Mutating a minibinder against a Cercospora BTB domain-containing protein

The target is a BTB domain-containing protein from Cercospora, possibly a single domain of it.

Target sequence: MDDFLRSLEGPTVLVKVGTGDGGRDFTVSRALLCQNSEWFRSALEGDRFKEGQTGVISLPEDSTRAFSSFHFYLLRRRMLFPVEKLEDGTVDAFADQLETCIETWTFANKYSMHTLKDTAMIAFCWHLQHATGNVIGLPAACLALCFSHTGEGSPLRQLAADYIVTRMKGKKSDAGELVGDLAPLQGFIQALNEAHQFHHDAEEGTSNHVRISDSLT

Starting binder: MSEYLFFLLDFILFSDDEEITEKAKKKLASSGFLRRIFVLGDFDGEDSEEKIKEIEKELFREVFK

This is the structural model for those sequences.
């Protein structure tokens, strides 16, 4: 605790995230950045780079939500979820939290921040679990983010597709619209096919003692 | 979904014990347990509850030594 408080007393770095109207500036402890990311430490240590000399870092291609979540994580070692349920009155806030999880994972992966990446993945799964059986499904736009800055075999793509297969098997009325809305995305159809296979294999592994809800319309 | 699985995820996400929760996060995220938990958490019936309990025991052993 004393080492943490001491880190807050030192110099700060101005981090400019995004561009234009969506851009935002963050004032962050230099010590916290350097202690939690080799990428930031390399950019800031010594006089080799302009960022170390000026105390300014520009991240024009990164998400402001992701950086805000990362900054909170530096201070609290967790992610913030003020909304616990996906409901008519909370759908926008719940979707924002889920999108923040996805973008935080992408940010952490880009900058090799392993603990934050694992935290964001678990938080993403937490949101999927809360939404799986719910009457209100997740918006297609939220799931679309799983395909934006990811490659084939990404865990974000896998879990997004698993969620959709789960909605389909549960005969949820939104499943067809999710598939239709996401079908144009590169990698989506492949991820969906792989998720169907994974669910089939999981059902086989639990054969004899598991009722499998494998309904077809 | 098992209430125990929700409790475990909540504990990992919101616990103040950083050393234990970092170990738990690494094991949970690195093992494919998330996909297994998610897929099996949707199955109805007594057998799915037994399988979820086995996953929880497996994860508990991995996380808490």
């Amino acid at each position: 605790m004393d080492d943490f408080l001491r880190s807050l007393e030192g110099p700060t770095v101005l981090v400019k995230v995004g561009t234009g109207d969506g851009g935002r500036d963050f004032t962050v402890s230099r010590a916290l950045l350097c202690q939690n990311s080799e990428w930031f430490r390399s950019a800031l240590e010594g006089d080799r780079f302009k960022e170390g000399q000026t105390g300014v870092i520009s991240l024009p291609e990164d998400s402001t939500r992701a950086f805000s979540s990362f900054h909170f994580y530096l201070l609290r070692r967790r992610m913030l979820f003020p909304v616990e349920k996906l409901e008519d009155g909370t759908v926008d806030a719940f979707a924002d939290q889920l999108e923040t999880c996805i973008e935080t994972w992408t940010f952490a992966n880009k900058y090799s921040m392993h603990t934050l990446k694992d935290t964001a993945m678990i938080a993403f799964c937490w949101h999927l679990q809360h939404a799986t059986g719910n009457v209100i499904g997740l918006p297609a736009a939220c799931l679309a983010l799983c395909f934006s800055h990811t490659g084939e075999g990404s865990p974000l793509r896998q879990l997004a597709a698993d969620y959709i297969v789960t909605r389909m098997k549960g005969k949820k009325s939104d499943a067809g619209e999710l598939v239709g809305d996401l079908a144009p995305l590169q990698g989506f159809i492949q991820a969906l096919n792989e998720a169907h296979q994974f669910h089939h294999d999981a059902e086989e592994g639990t054969s004899n003692h598991v009722r499998i809800s494998d309904s077809l319309t | 979904m098992s209430e125990y699985l929700f409790f475990l995820l909540d504990f990992i996400l919101f616990s103040d014990d950083e050393e234990i929760t970092e170990k738990a996060k690494k094991k949970l995220a690195s093992s494919g347990f998330l996909r297994r938990i998610f897929v099996l958490g949707d199955f109805d019936g007594e057998d799915s509850e037994e399988k979820i309990k086995e996953i929880e025991k497996e994860l508990f052993r991995e996380v808490f030594k």

All structures and binding outcomes here come from computation, not experiment.

1. The first variant combines G32N and F33N in binder helix 3, where neither original residue holds a steady contact with the target. The predicted effect is positive, and both mutations are kept. N32 packs against target F198 and N33 against target I212, while binder I12 gains target I122. The wider interface probably helps, though the mutations cannot be credited separately.

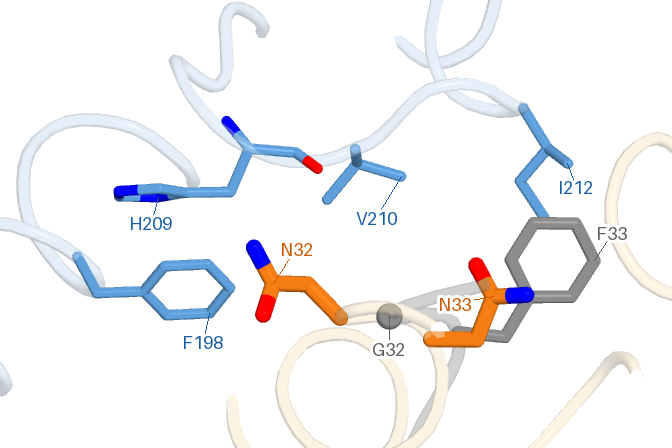
G32N and F33N near target F198 and I212, with old side chains gray, new ones orange and target residues blue. The close-ups each come from a single predicted structure, whose polar contacts are dashed; the text counts only contacts that most of the models share.

2. R36K replaces an arginine that grazes target F198 and V210. The variant scores level with the best design so far and is not kept. Lysine still grazes F198, and swapping positive residues at so light a contact seems to matter little.

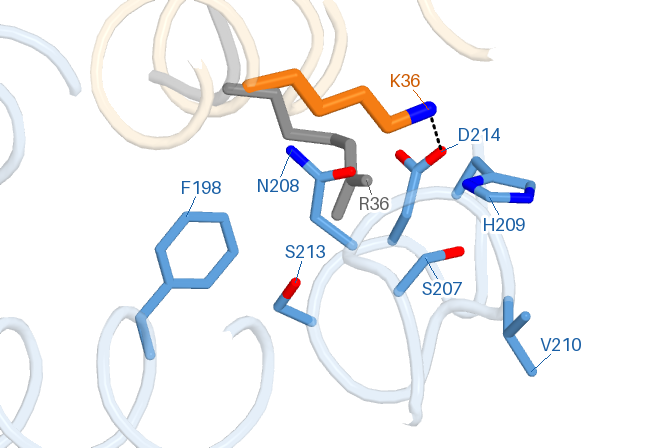
R36K near target F198 and V210.

3. L9E changes a leucine lying against target W126, and K25D a lysine that hydrogen-bonds to target T119 and touches I122. The pair is computed to be strongly unfavorable and is dropped. No reliable binding arrangement emerges. Placing short, charged side chains against nonpolar surface may be costly at either site.

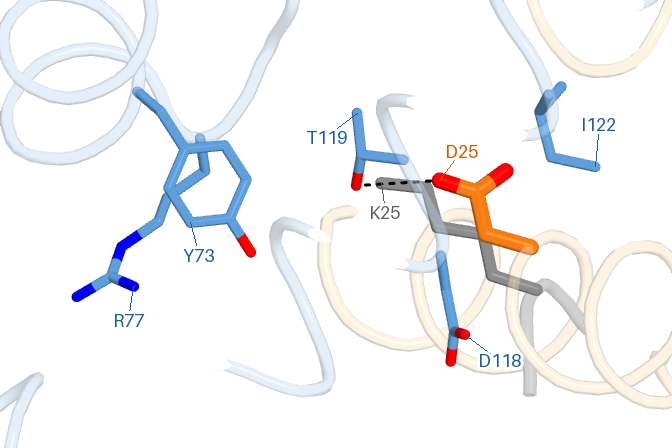
K25D near target D118, T119 and I122.

4. V39A shortens a side chain touching target F198 and H199, and L59A one touching target I212. This variant scores below the best design so far and is set aside. A59 retains its partner, but A39 loses target F198, so reduced nonpolar packing is a plausible cause.

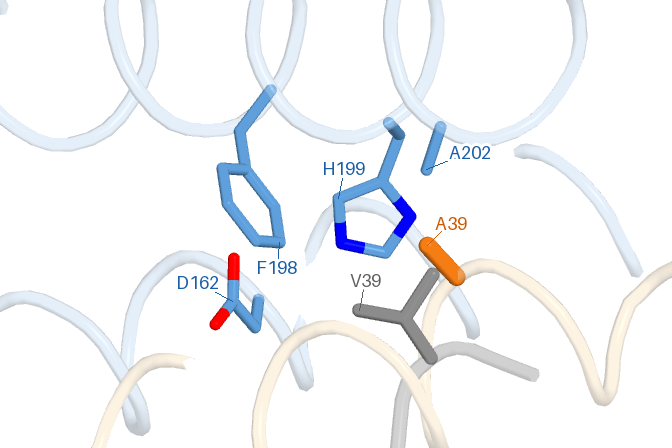
V39A near target F198 and H199.

5. R36H alters the arginine that brushes target F198 and V210, while E62L replaces a glutamate with no lasting target contact. The predicted effect is neutral, and neither is kept. H36 packs against target F198 and L62 against target L216, so added contacts need not bring a gain.

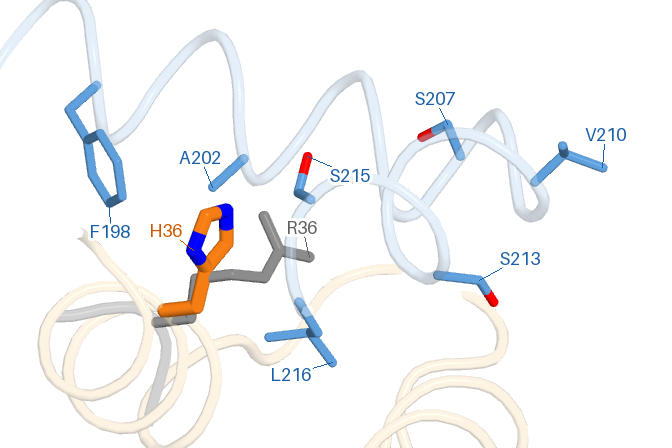
R36H near target F198 and V210.

6. L34M changes a leucine nestled against target M121, I122 and C125. It is expected to reduce affinity, so leucine stays. Methionine touches the same residues, leaving the result unexplained by contacts. Perhaps the branched, less flexible leucine fits this patch better.

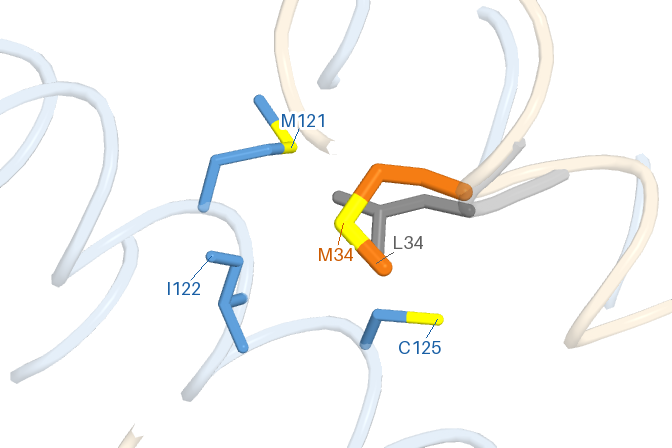
L34M near target M121, I122 and C125.

7. L28F, V39S and L59F arrive together. On the target, the original residues touch I122, the F198 and H199 pair, and I212, respectively. The predicted effect is strongly negative, and all are discarded. The complex cannot be modelled with confidence. Crowding by either ring, or a polar serine facing target F198, could be responsible.

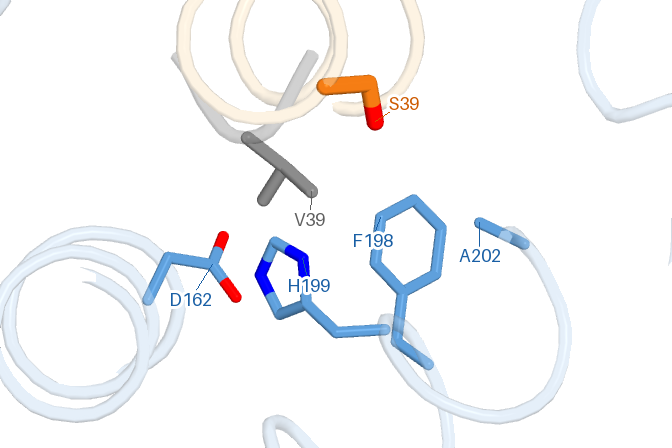
V39S near target F198 and H199.

8. L13F enlarges a residue touching target I122, A123 and W126, and D42P replaces one resting on target T166. Computed to be unfavorable, the pair is dropped. The binder shifts, with F13 against target F81 and I122 and P42 against target Q129. The ring may be too bulky, or proline may disturb binder helix 3.

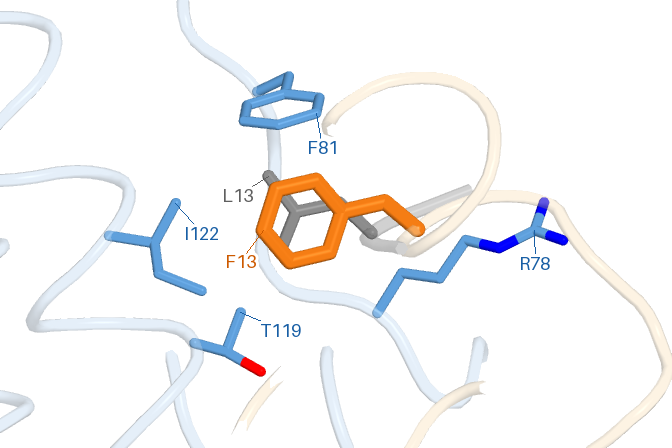
L13F near target F81 and I122, with the old binder laid onto the new pose.

9. L9K alone replaces the leucine lying against target W126. The variant scores far below the best design so far and is discarded. It has no dependable placement on the target, suggesting that binder position 9 needs a nonpolar side chain against the tryptophan. That reading also fits variant 3, which carries the opposite charge there.

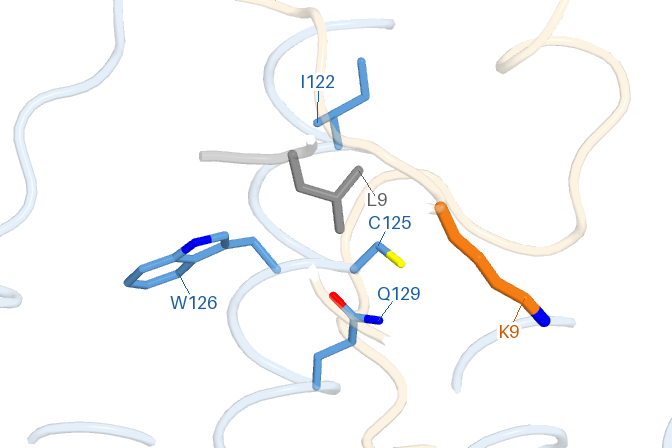
L9K near target C125 and W126, with the variant laid onto the earlier design's pose.

10. D42N turns the aspartate resting on target T166 into its neutral amide. This mutation is expected to enhance affinity and is carried forward. N42 keeps that contact and hydrogen-bonds to target Q129, which binder L5 now touches in place of M1. The new bond or the removal of charge could explain the gain.

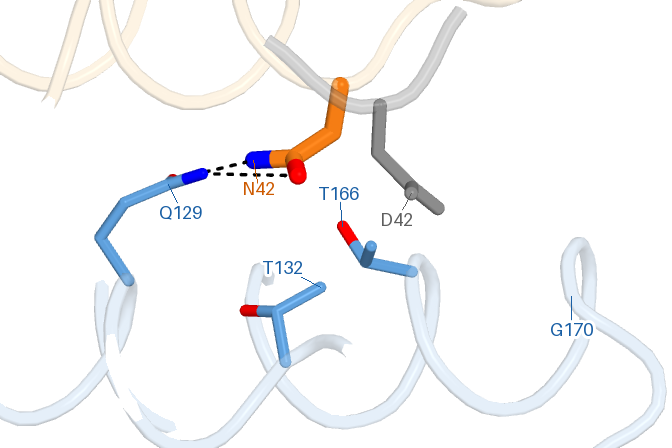
D42N near target Q129 and T166.

11. The next variant carries E22R, N32D and L34Q. Beforehand, E22 skims target Y73 and T115, N32 touches target F198, and L34 covers target M121, I122 and C125. The predicted effect is strongly negative, and none is kept. R22 only skims target T115, D32 has no steady partner, and Q34 retains just target C125. Lost packing at binder positions 32 and 34 probably outweighs new hydrogen bonds elsewhere.

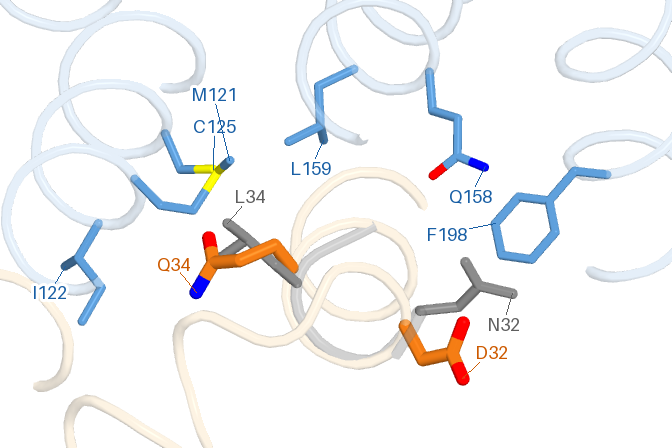
L34Q and N32D near target M121, I122, C125 and F198.

12. L13F and L34Q replace two leucines that share target I122, the first also touching A123 and W126, the second M121 and C125. The combination is computed to be highly unfavorable and is dropped. F13 trades the leucine's packing for a backbone hydrogen bond with target R78, and Q34 again holds only target C125. Both L34Q variants fare very poorly, consistent with a need for nonpolar bulk there, although neither isolates the mutation.

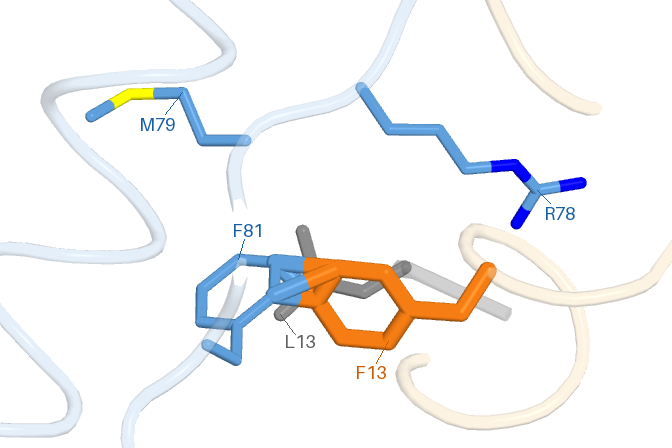
L13F near target R78, M79 and F81, with the old binder laid onto the new pose.

13. K25L, R35S and F43K are made together. K25 hydrogen-bonds to target T119, and F43 touches target E203. R35 forms a salt bridge with target D162 while lying along Q158, L159 and F198. The variant scores below the best design so far and is set aside. L25 packs without the hydrogen bond, S35 hydrogen-bonds to target D162, and K43 bonds to the backbone of target A202. Losing arginine's charge and reach is one likely cost.

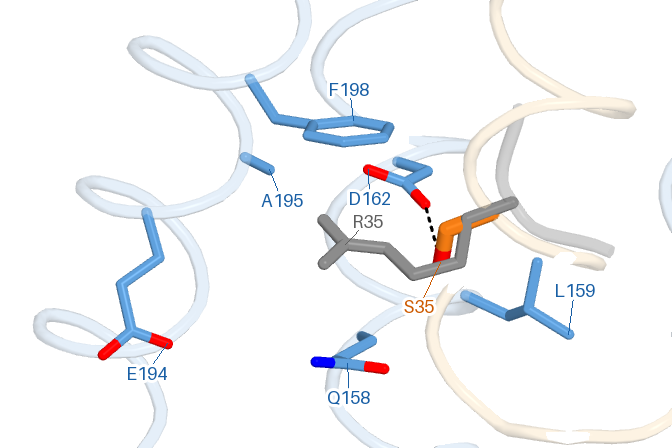
R35S near target Q158, D162 and F198.

14. F6Q, F43K and D44G replace, in order, a ring against target W126 and H130, a ring against target E203, and a loop residue with no steady partner. The predicted effect is positive, and all three are kept. Q6 hydrogen-bonds to target H130, K43 lies against target E203, and binder D10 gains a hydrogen bond to target W126. Better polar pairing may contribute, but no single mutation can take the credit.

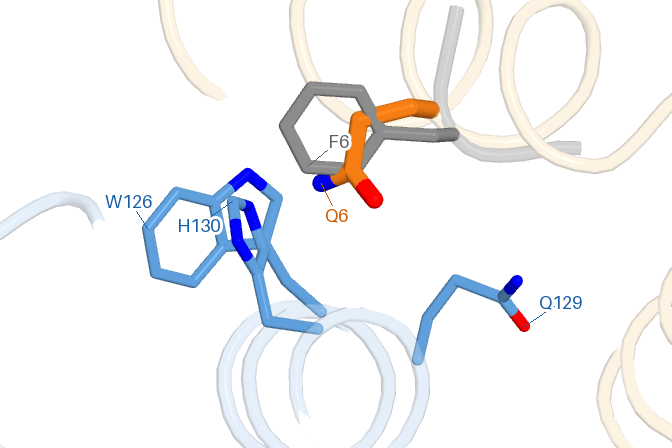
F6Q near target W126, Q129 and H130.

15. K26T changes a lysine that only just reaches target D118. Affinity is expected to stay about the same, so lysine remains. T26 hydrogen-bonds to target D118, but binder E22 loses target T115, and the two changes may cancel.

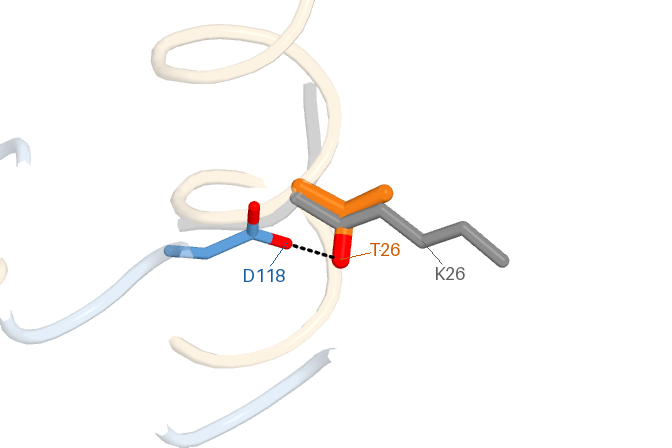
K26T near target D118.

16. F38Y adds a hydroxyl to a ring surrounded by target C125, L128, Q129, D162 and Y163. Alongside it, N42A removes an amide that hydrogen-bonds to target Q129 and touches T132 and T166. The variant scores above the best design so far and replaces it. Y38 keeps the ring's contacts, reaches target L159 and hydrogen-bonds to target T132 and T166, while A42 touches only T166. Tyrosine plausibly suits a pocket edged by threonines, and alanine may leave it room.

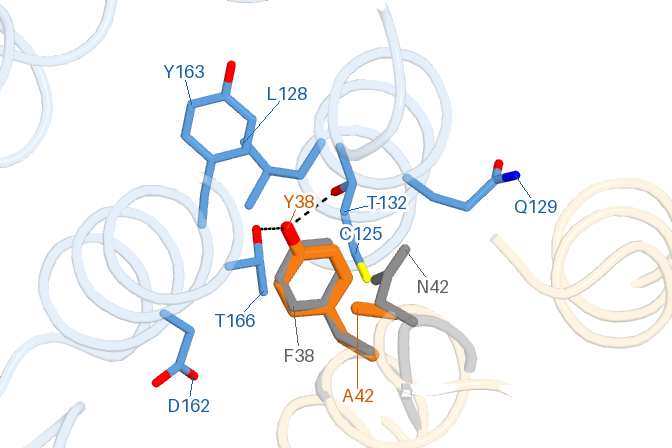
F38Y and N42A near target Q129, T132, Y163 and T166.

17. R36K replaces an arginine now resting on target F198, and Y38F removes the hydroxyl bonded to target T132 and T166. The pair is computed to be unfavorable and is not kept. K36 merely brushes target F198, and F38 retains most of the packing but neither hydrogen bond. Since R36K is neutral in variant 2, the missing hydroxyl is the likelier cause, though the arginine's contact is lighter in that earlier design.

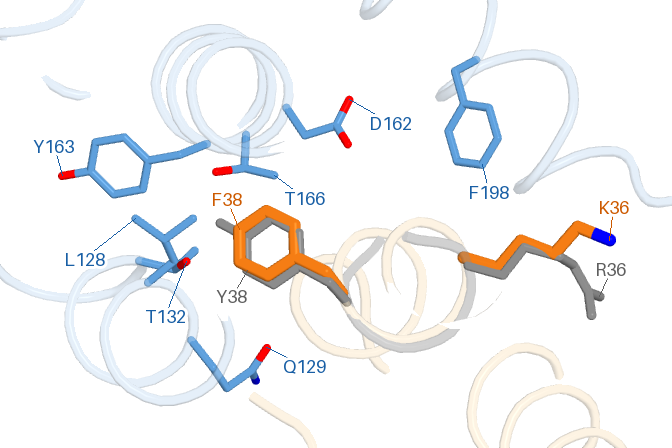
Y38F and R36K near target T132, T166 and F198.

The best design overall is variant 16, which scores far above the start and has a confidently predicted interface. Relative to the starting binder, it carries F6Q, G32N, F33N, F38Y, D42A, F43K and D44G.

Final binder: MSEYLQFLLDFILFSDDEEITEKAKKKLASSNNLRRIYVLGAKGGEDSEEKIKEIEKELFREVFK

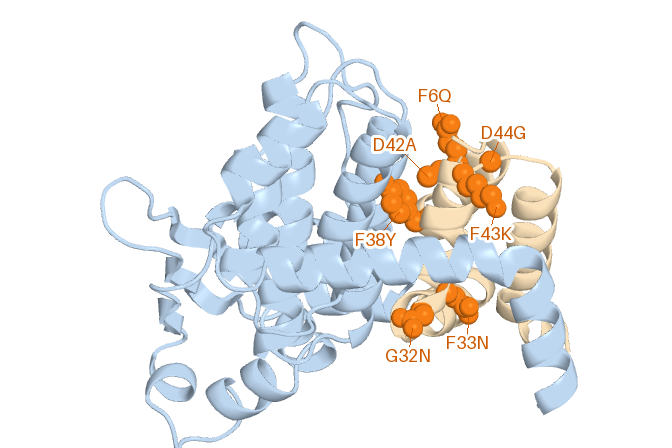
The final complex, with the target pale blue, the binder pale orange and side chains that differ from the start as orange spheres.

The predictions favor a binder that covers the target's nonpolar stretch from M121 to W126 with leucines at binder positions 9, 13, 28 and 34. Single mutations support this at 9 and 34, while the other two are tested only in combinations. In binder helix 3, the favored arrangement has tyrosine at 38 bonding to target T132 and T166, arginine at 35 pairing with target D162, valine at 39 against target F198, and a small, neutral residue at 42. Asparagines at binder positions 32 and 33, glutamine at 6, lysine at 43 and glycine at 44 are favored as parts of groups.

The predictions argue against charge at binder position 9 and against even a conservative methionine at 34. With less certainty, they disfavor glutamine at 34, aromatic bulk at 13, proline at 42, and shorter side chains at 35 or 39. Extra hydrogen bonds appear to help only when the nonpolar packing stays intact.